# Editing a minibinder against dTTP/UTP pyrophosphatase

The target is dTTP/UTP pyrophosphatase from Gammaproteobacteria.

Target sequence: MAMPDATTDAPEPPLIRLASASPRRRQLLAGVGVTAEVRPVDLDETPRPGEAPEAYVRRLSEEKARAGAVGSALPTLGSDTAVVCDDAILGKPRDREHAAAMLRSLSGRSHRVLTAVAVTGPAGLLSTCVTTRVWLREITDAEIAAYWATGEPVDKAGGYAIQGRAALFVSRLEGSHSAVVGLPLFETAELLARQGVPLWNRAMS

Starting binder: GIIAVEVGGRIYRQPIPDEVAGALSDAEYRRTRELLRQIVRVYLNEFDDDADRDLSRLLRQLRQINPGLLEVAYPLLNEIAQ

The predicted pose of the binder on its target:
């Protein structure tokens, strides 16, 4: 059990700045003891003509980290995620019919989730891109309709959330589960350590 | 002063610089509160994959009313994150 000093009960200062409004990324970081100051950035996220999905997420993660670092001495983390099937990025469903079409296209096969992470700091800009392959079992039309009725897929790229009820559709995963949720924790921890962020000290986690 | 918004039965309060508050018309003050509510809603949606883009748009709209409103919005985001 983490025990605060009986003579001091001040909140812990943030270890990093998070240049993302994603509550999932903040929650993932908090779960491993990384306190973040949330500072979303205003960027043009338009893909460049002909830009491959990996190049796109790498560029956005780096741009977010750089923009978020302005005015702060904290190491600053930017990230971006794309769900890719047949070399096309899948966005949010427009409606119930589109969500069903997306899930049918993923049903019984694999697709990729690309999550890029970039961290500024004393070592300069460090970055990586994690590819995770996700297999979904065959999903019936009845299951697709029931899943939509939960409301969970409405705002999710690819029309599903692996951290939610769609976990019941996932038969296999190769890569980083946390990357599919929003941030590859193993790779992120390595970048943070290289920037001097204390991940394993007696400061309470 | 204090600007306050209610979302999901919880009240969020943030200081607003007096010179910023004094520069807002009644309509701009109401619009500001609505934008702050939307910011809270975006952040509370655990499943919103477009949160960064949605937040960027809302922050830009606040800046267009008065750049000093970002001094309200950023602490609000960190309050929600707590």
């Amino acid at each position: 059990m983490a025990m605060p000093d009986a003579t001091t009960d001040a909140p812990e200062p943030p270890l990093i700045r998070l240049a993302s409004a994603s509550p999932r990324r903040r929650q993932l970081l908090a779960g491993v003891g990384v306190t973040a100051e949330v500072r979303p950035v205003d960027l043009d996220e338009t893909p460049r003509p002909g830009e491959a999905p990996e190049a796109y997420v790498r560029r956005l993660s780096e741009e977010k980290a750089r923009a978020g670092a302005v005015g702060s001495a904290l190491p600053t983390l930017g990230s971006d995620t794309a769900v890719v099937c047949d070399d096309a990025i899948l966005g949010k469903p427009r409606d119930r019919e589109h969500a069903a079409a997306m899930l049918r296209s993923l049903s019984g096969r694999s697709h990729r989730v690309l999550t890029a992470v970039a961290v500024t700091g004393p070592a300069g800009l460090l970055s990586t891109c994690v590819t995770t392959r996700v297999w979904l079992r065959e999903i019936t039309d009845a299951e697709i309709a029931a899943y939509w009725a939960t409301g969970e897929p409405v705002d999710k790229a690819g029309g599903y959330a692996i951290q939610g009820r769609a976990a019941l559709f996932v038969s296999r995963l190769e890569g980083s589960h946390s990357a599919v949720v929003g941030l590859p924790l193993f790779e992120t921890a390595e970048l943070l350590a290289r920037q001097g962020v204390p991940l394993w000290n007696r400061a309470m986690s | 002063g204090i600007i306050a918004v209610e979302v999901g039965g919880r009240i969020y309060r943030q200081p607003i610089p007096d010179e910023v508050a004094g520069a807002l018309s009644d309509a701009e003050y109401r619009r500001t509160r609505e934008l702050l509510r939307q910011i809270v809603r975006v952040y509370l949606n655990e499943f919103d994959d477009d949160a960064d883009r949605d937040l960027s748009r809302l922050l830009r709209q606040l800046r267009q009313i008065n750049p000093g409103l970002l001094e309200v919005a950023y602490p609000l985001l960190n309050e929600i994150a707590q």

Every structure and binding effect described here is computed, not measured.

## Step 1: D48→N

The D48→N variant has higher predicted affinity than the starting binder. In the binder's loop, D48 forms a salt bridge with target K92 but lies against the negatively charged target D155. Asparagine gives up the bridge and keeps the packing, suggesting that relief from repulsion outweighs the lost attraction. This variant becomes the working design.

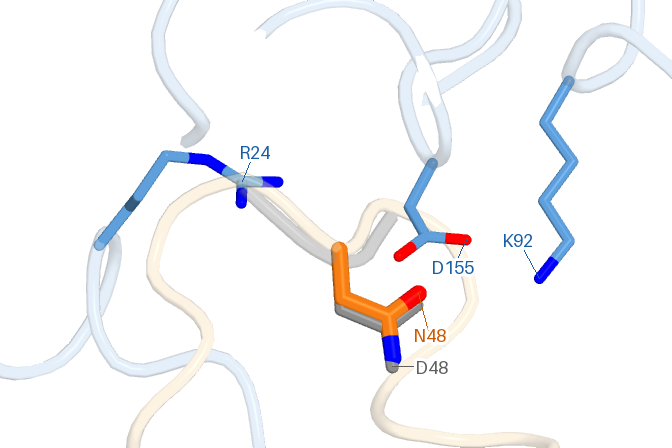
D48→N beside target R24, K92 and D155, with the old side chain gray, the new one orange and target residues blue. Throughout, dashed lines are the polar contacts of just the one model drawn; the text follows the consensus of the predictions, so the two can differ.

## Step 2: E46→N

E46→N leaves a weaker predicted binder than the working design. Loop residue E46 hydrogen-bonds to target Q27, whereas asparagine, perhaps too short to reach, only grazes target P23. Binder D49 also loses its salt bridge to target K156. E46 stays.

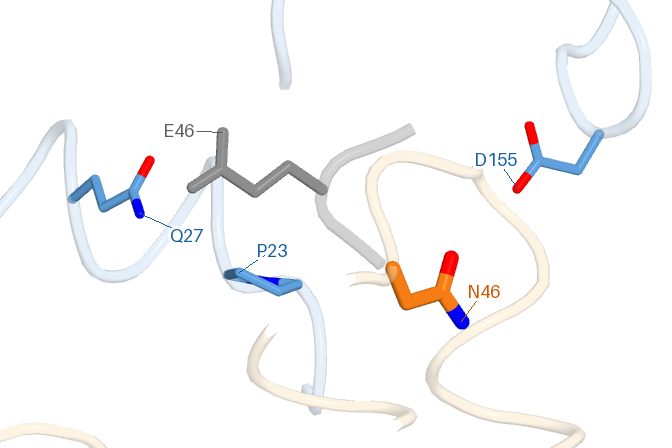
E46→N with target P23, Q27 and D155.

## Step 3: D49→S

Here D49→S is examined, and predicted binding is diminished. Serine preserves this loop position's hydrogen bonds to the backbone of target D155 and A157, but cannot replace the salt bridge to target K156. The missing charge probably costs more than a new hydrogen bond from binder N48 to target K92 repays. The edit is dropped.

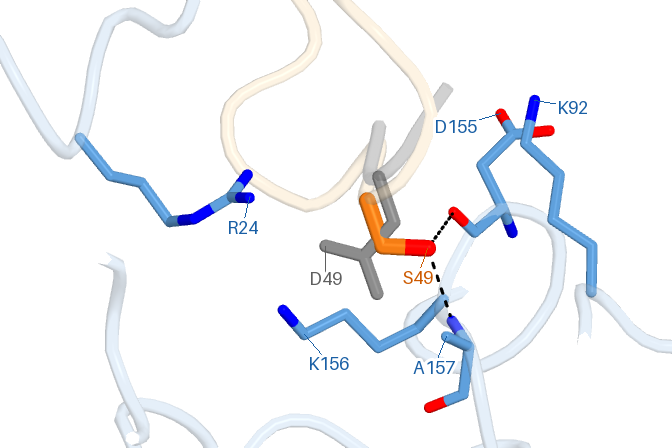
D49→S among target R24, K92, D155, K156 and A157.

## Step 4: N78→V

Introduced into helix 4, N78→V severely compromises predicted affinity. N78 rests against target V38 and hydrogen-bonds to its backbone, a bond that valine's side chain cannot make. That loss is a plausible cause, but the variant cannot be placed reliably on the target, so its contacts are unknown. N78 is retained.

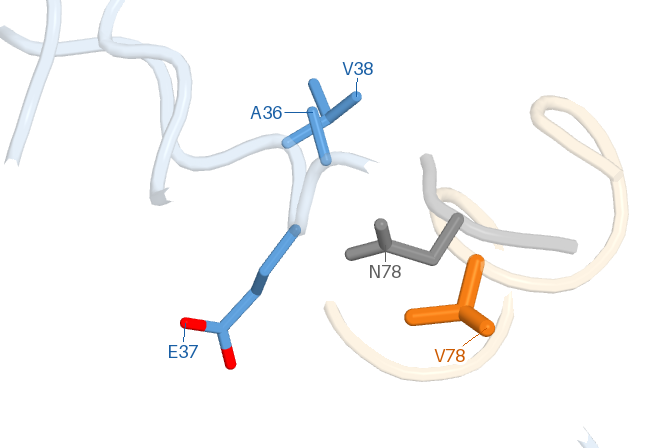
N78→V beside target A36, E37 and V38.

## Step 5: Y43→F

With Y43→F, predicted affinity is far higher than that of the working design. Tyrosine in helix 2 touches target A21 and P23, while phenylalanine lies against target A21, R26 and V38. Removing the hydroxyl may let the ring settle more snugly. Elsewhere, binder R53 gains a salt bridge to target E45, and binder Y74 a hydrogen bond to the backbone of target P40. The edit is carried forward with D48→N.

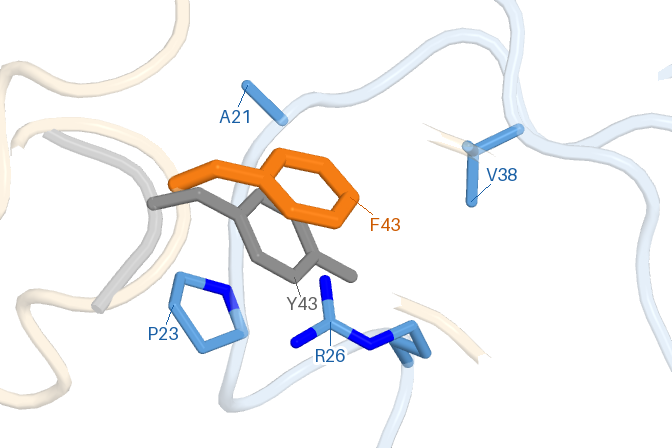
Y43→F with target A21, P23, R26 and V38.

## Step 6: F47→Y + D50→R

F47→Y + D50→R makes a much weaker binder in the prediction. The loop's ring at 47 loses its packing against target E152, K156, A161 and Q163, and the residue makes only a backbone hydrogen bond to K156. At 50, a salt bridge to target K92 gives way to two neighboring positive charges. Repulsion is a reasonable suspect, although this step cannot separate the edits. Neither is kept.

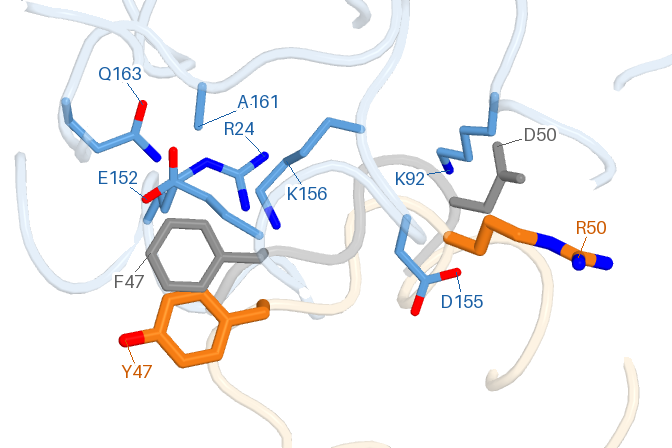
F47→Y + D50→R amid target residues including K92, E152, K156, A161 and Q163.

## Step 7: N45→M + E46→Q

The next pair is N45→M + E46→Q, which greatly diminishes modelled binding. The loop loses hydrogen bonds from N45 to target D155 and from E46 to target R24 and Q27, and both replacements merely brush the surface. Binder F47 loses packing too, so these polar links may help position the loop. The blame cannot be divided, and both edits are discarded.

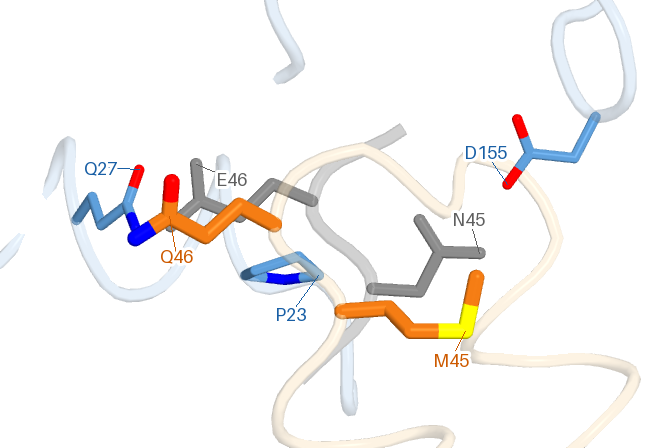
N45→M + E46→Q near target P23, Q27 and D155.

## Step 8: D50→E

Placed in the loop, D50→E compromises predicted affinity. Glutamate still touches target K92 but no longer forms the salt bridge, and binder N45 and F47 lose contacts as well. The charge is unchanged, so the extra methylene probably misplaces the carboxylate. D50 stays.

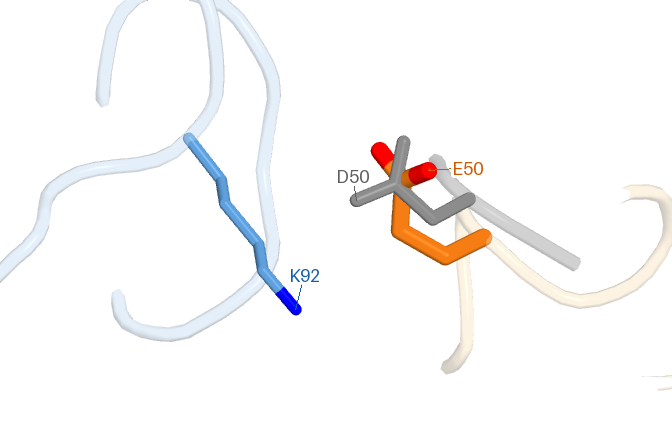
D50→E beside target K92.

## Step 9: E46→S

The E46→S variant has far lower computed affinity than the working design. Its backbone still bonds to target R24, but the hydrogen bond to target Q27 disappears, and binder F47 and N48 lose packing. Asparagine, glutamine and serine all miss that Q27 bond, suggesting that both glutamate's reach and its charge matter. The edit is set aside.

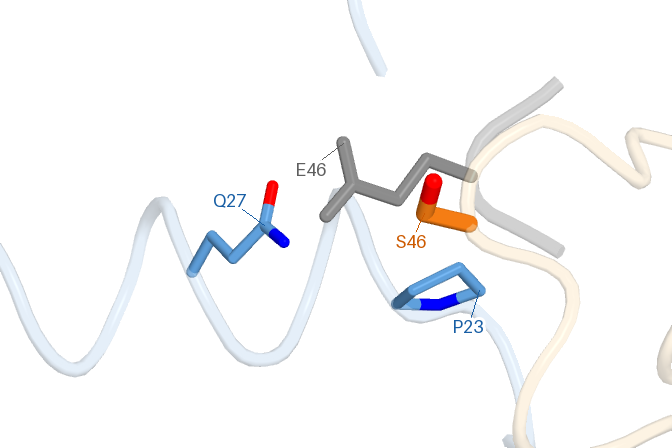
E46→S with target P23 and Q27.

## Step 10: S56→Y

S56→Y is predicted to leave a much weaker binder. From helix 3, serine hydrogen-bonds to target D42 and the backbone of target L43. Tyrosine lies against target V41 and D42 without either bond. Its bulk may shift the binder, since loop residues N45, E46 and F47 also lose contacts. S56 is retained.

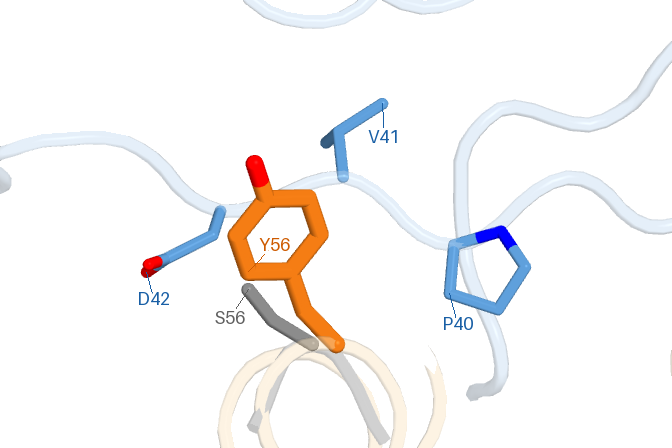
S56→Y near target P40, V41 and D42, with the old binder superimposed on the new pose.

## Step 11: D49→E + Q82→M

Here D49→E + Q82→M is examined, and predicted binding falls sharply. The longer E49 forms a salt bridge with target R24 in place of K156 and loses the hydrogen bond to target A157. At the binder's end, Q82 scarcely reaches target P11, and methionine finds no lasting contact. Position 49 is therefore the likelier cause, though it is not isolated. Neither edit is kept.

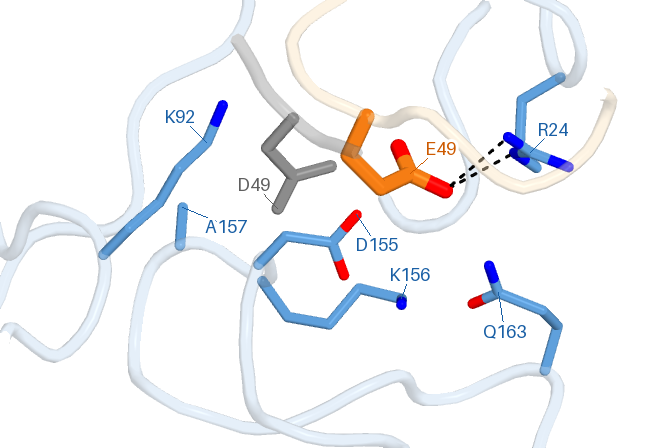
D49→E among target R24, K92, D155, K156, A157 and Q163.

## Step 12: F47→Y

Introduced alone, F47→Y roughly conserves predicted affinity. Both rings pack against target E152, K156, A161 and Q163, so the hydroxyl appears to be tolerated. This points to D50→R, by itself or in combination, as the source of the loss in step 6. The working design keeps F47.

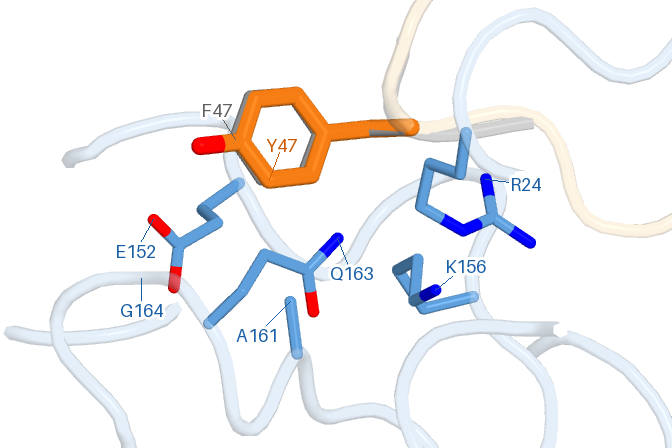
F47→Y with target R24, E152, K156, A161, Q163 and G164.

## Step 13: D49→L

For D49→L, predicted affinity is far below that of the working design. Leucine only skims target R24, D155 and V181, giving up the salt bridge to target K156 and the hydrogen bonds to target D155 and A157. Every replacement at 49 loses that bridge, but serine, which keeps the bonds to both backbones, suffers least. The site seems to favor a short, polar, preferably acidic residue, and D49 stays.

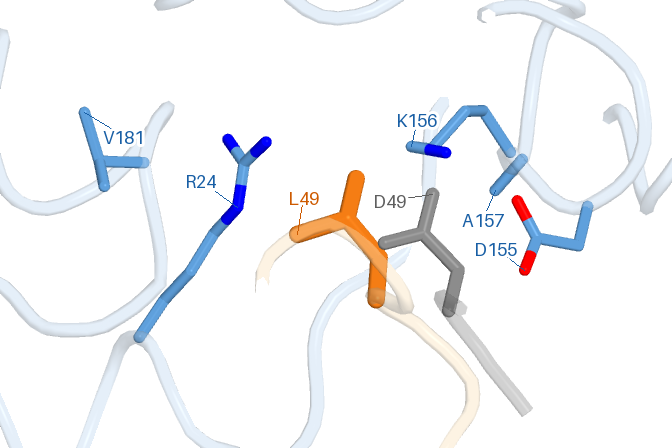
D49→L among target R24, D155, K156, A157 and V181.

## Step 14: F43→M

F43→M yields a weaker predicted binder. Methionine keeps the contact with target A21 but loses target R26 and V38, while binder Y74 loses its hold on target P40. A flexible hydrophobic chain apparently fills this site less well than a flat, nonpolar ring. F43 is retained.

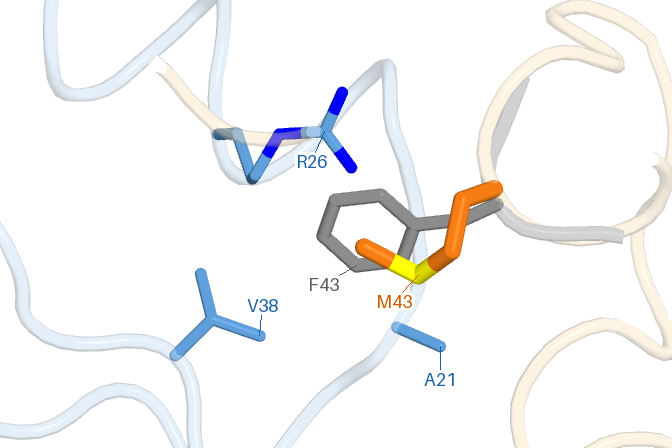
F43→M beside target A21, R26 and V38.

## Step 15: L55→M + E79→R

When L55→M + E79→R is examined, modelled binding is enhanced. In helix 3, methionine touches target A21 and P40 just as leucine does, and in helix 4 neither residue at 79 makes a persistent target contact. Binder F43 gains a backbone hydrogen bond to target R26, and binder E46 now rests against target P23. The edited residues' contacts do not explain the gain, and neither edit can be credited alone. Both are carried forward.

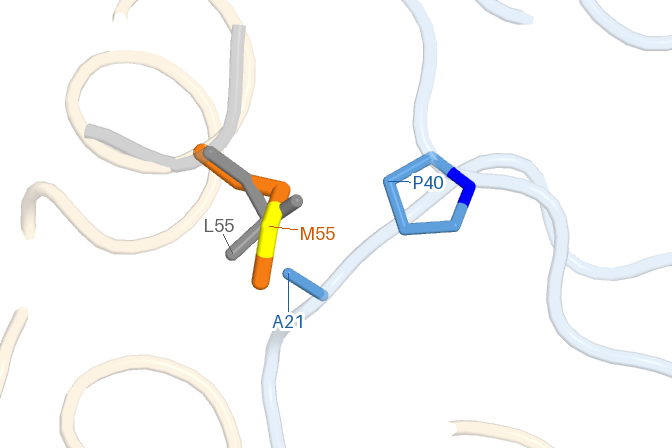
L55→M with target A21 and P40.

## The design with Y43→F + D48→N + L55→M + E79→R

The best design of the series carries these four edits and is predicted to bind far better than the starting binder, with a confidently modelled interface.

Final sequence: GIIAVEVGGRIYRQPIPDEVAGALSDAEYRRTRELLRQIVRVFLNEFNDDADRDMSRLLRQLRQINPGLLEVAYPLLNRIAQ

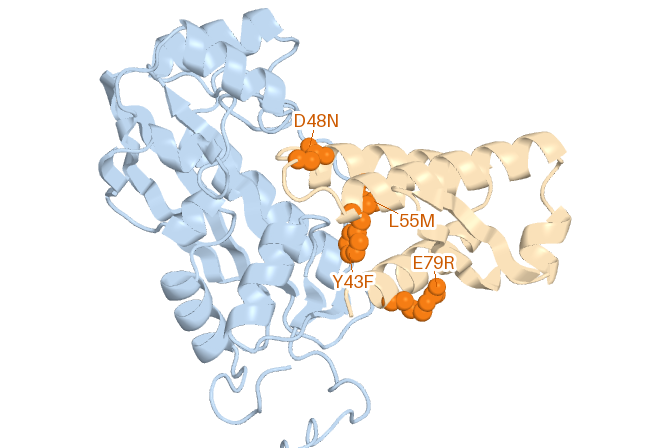
The final complex, with the target pale blue, the binder pale orange and side chains that differ from the start as orange spheres.

## What this target wants from a binder

The predictions favor a binder loop with precisely placed acids: glutamate at 46 for target Q27, aspartate at 49 for target K156 and the nearby backbone, and aspartate at 50 for target K92. Position 48, beside target D155, does better with neutral asparagine, and 47 accepts phenylalanine or tyrosine.

On the binder's helices, they favor phenylalanine at 43 against target A21, R26 and V38, a small hydrogen-bonding serine at 56, and asparagine at 78 for the backbone of target V38. Binder M55 and R79 are supported only as a pair. Modelled salt bridges also join binder D52 to target R25 and K64, binder R53 to target E45, and binder R60 and R63 to target D42, although no edit tests them.

The predictions argue against shortening the acid at 46, lengthening those at 49 or 50, placing a positive charge beside target K92, adding bulk at 56, and putting hydrophobic side chains at 49 or 78.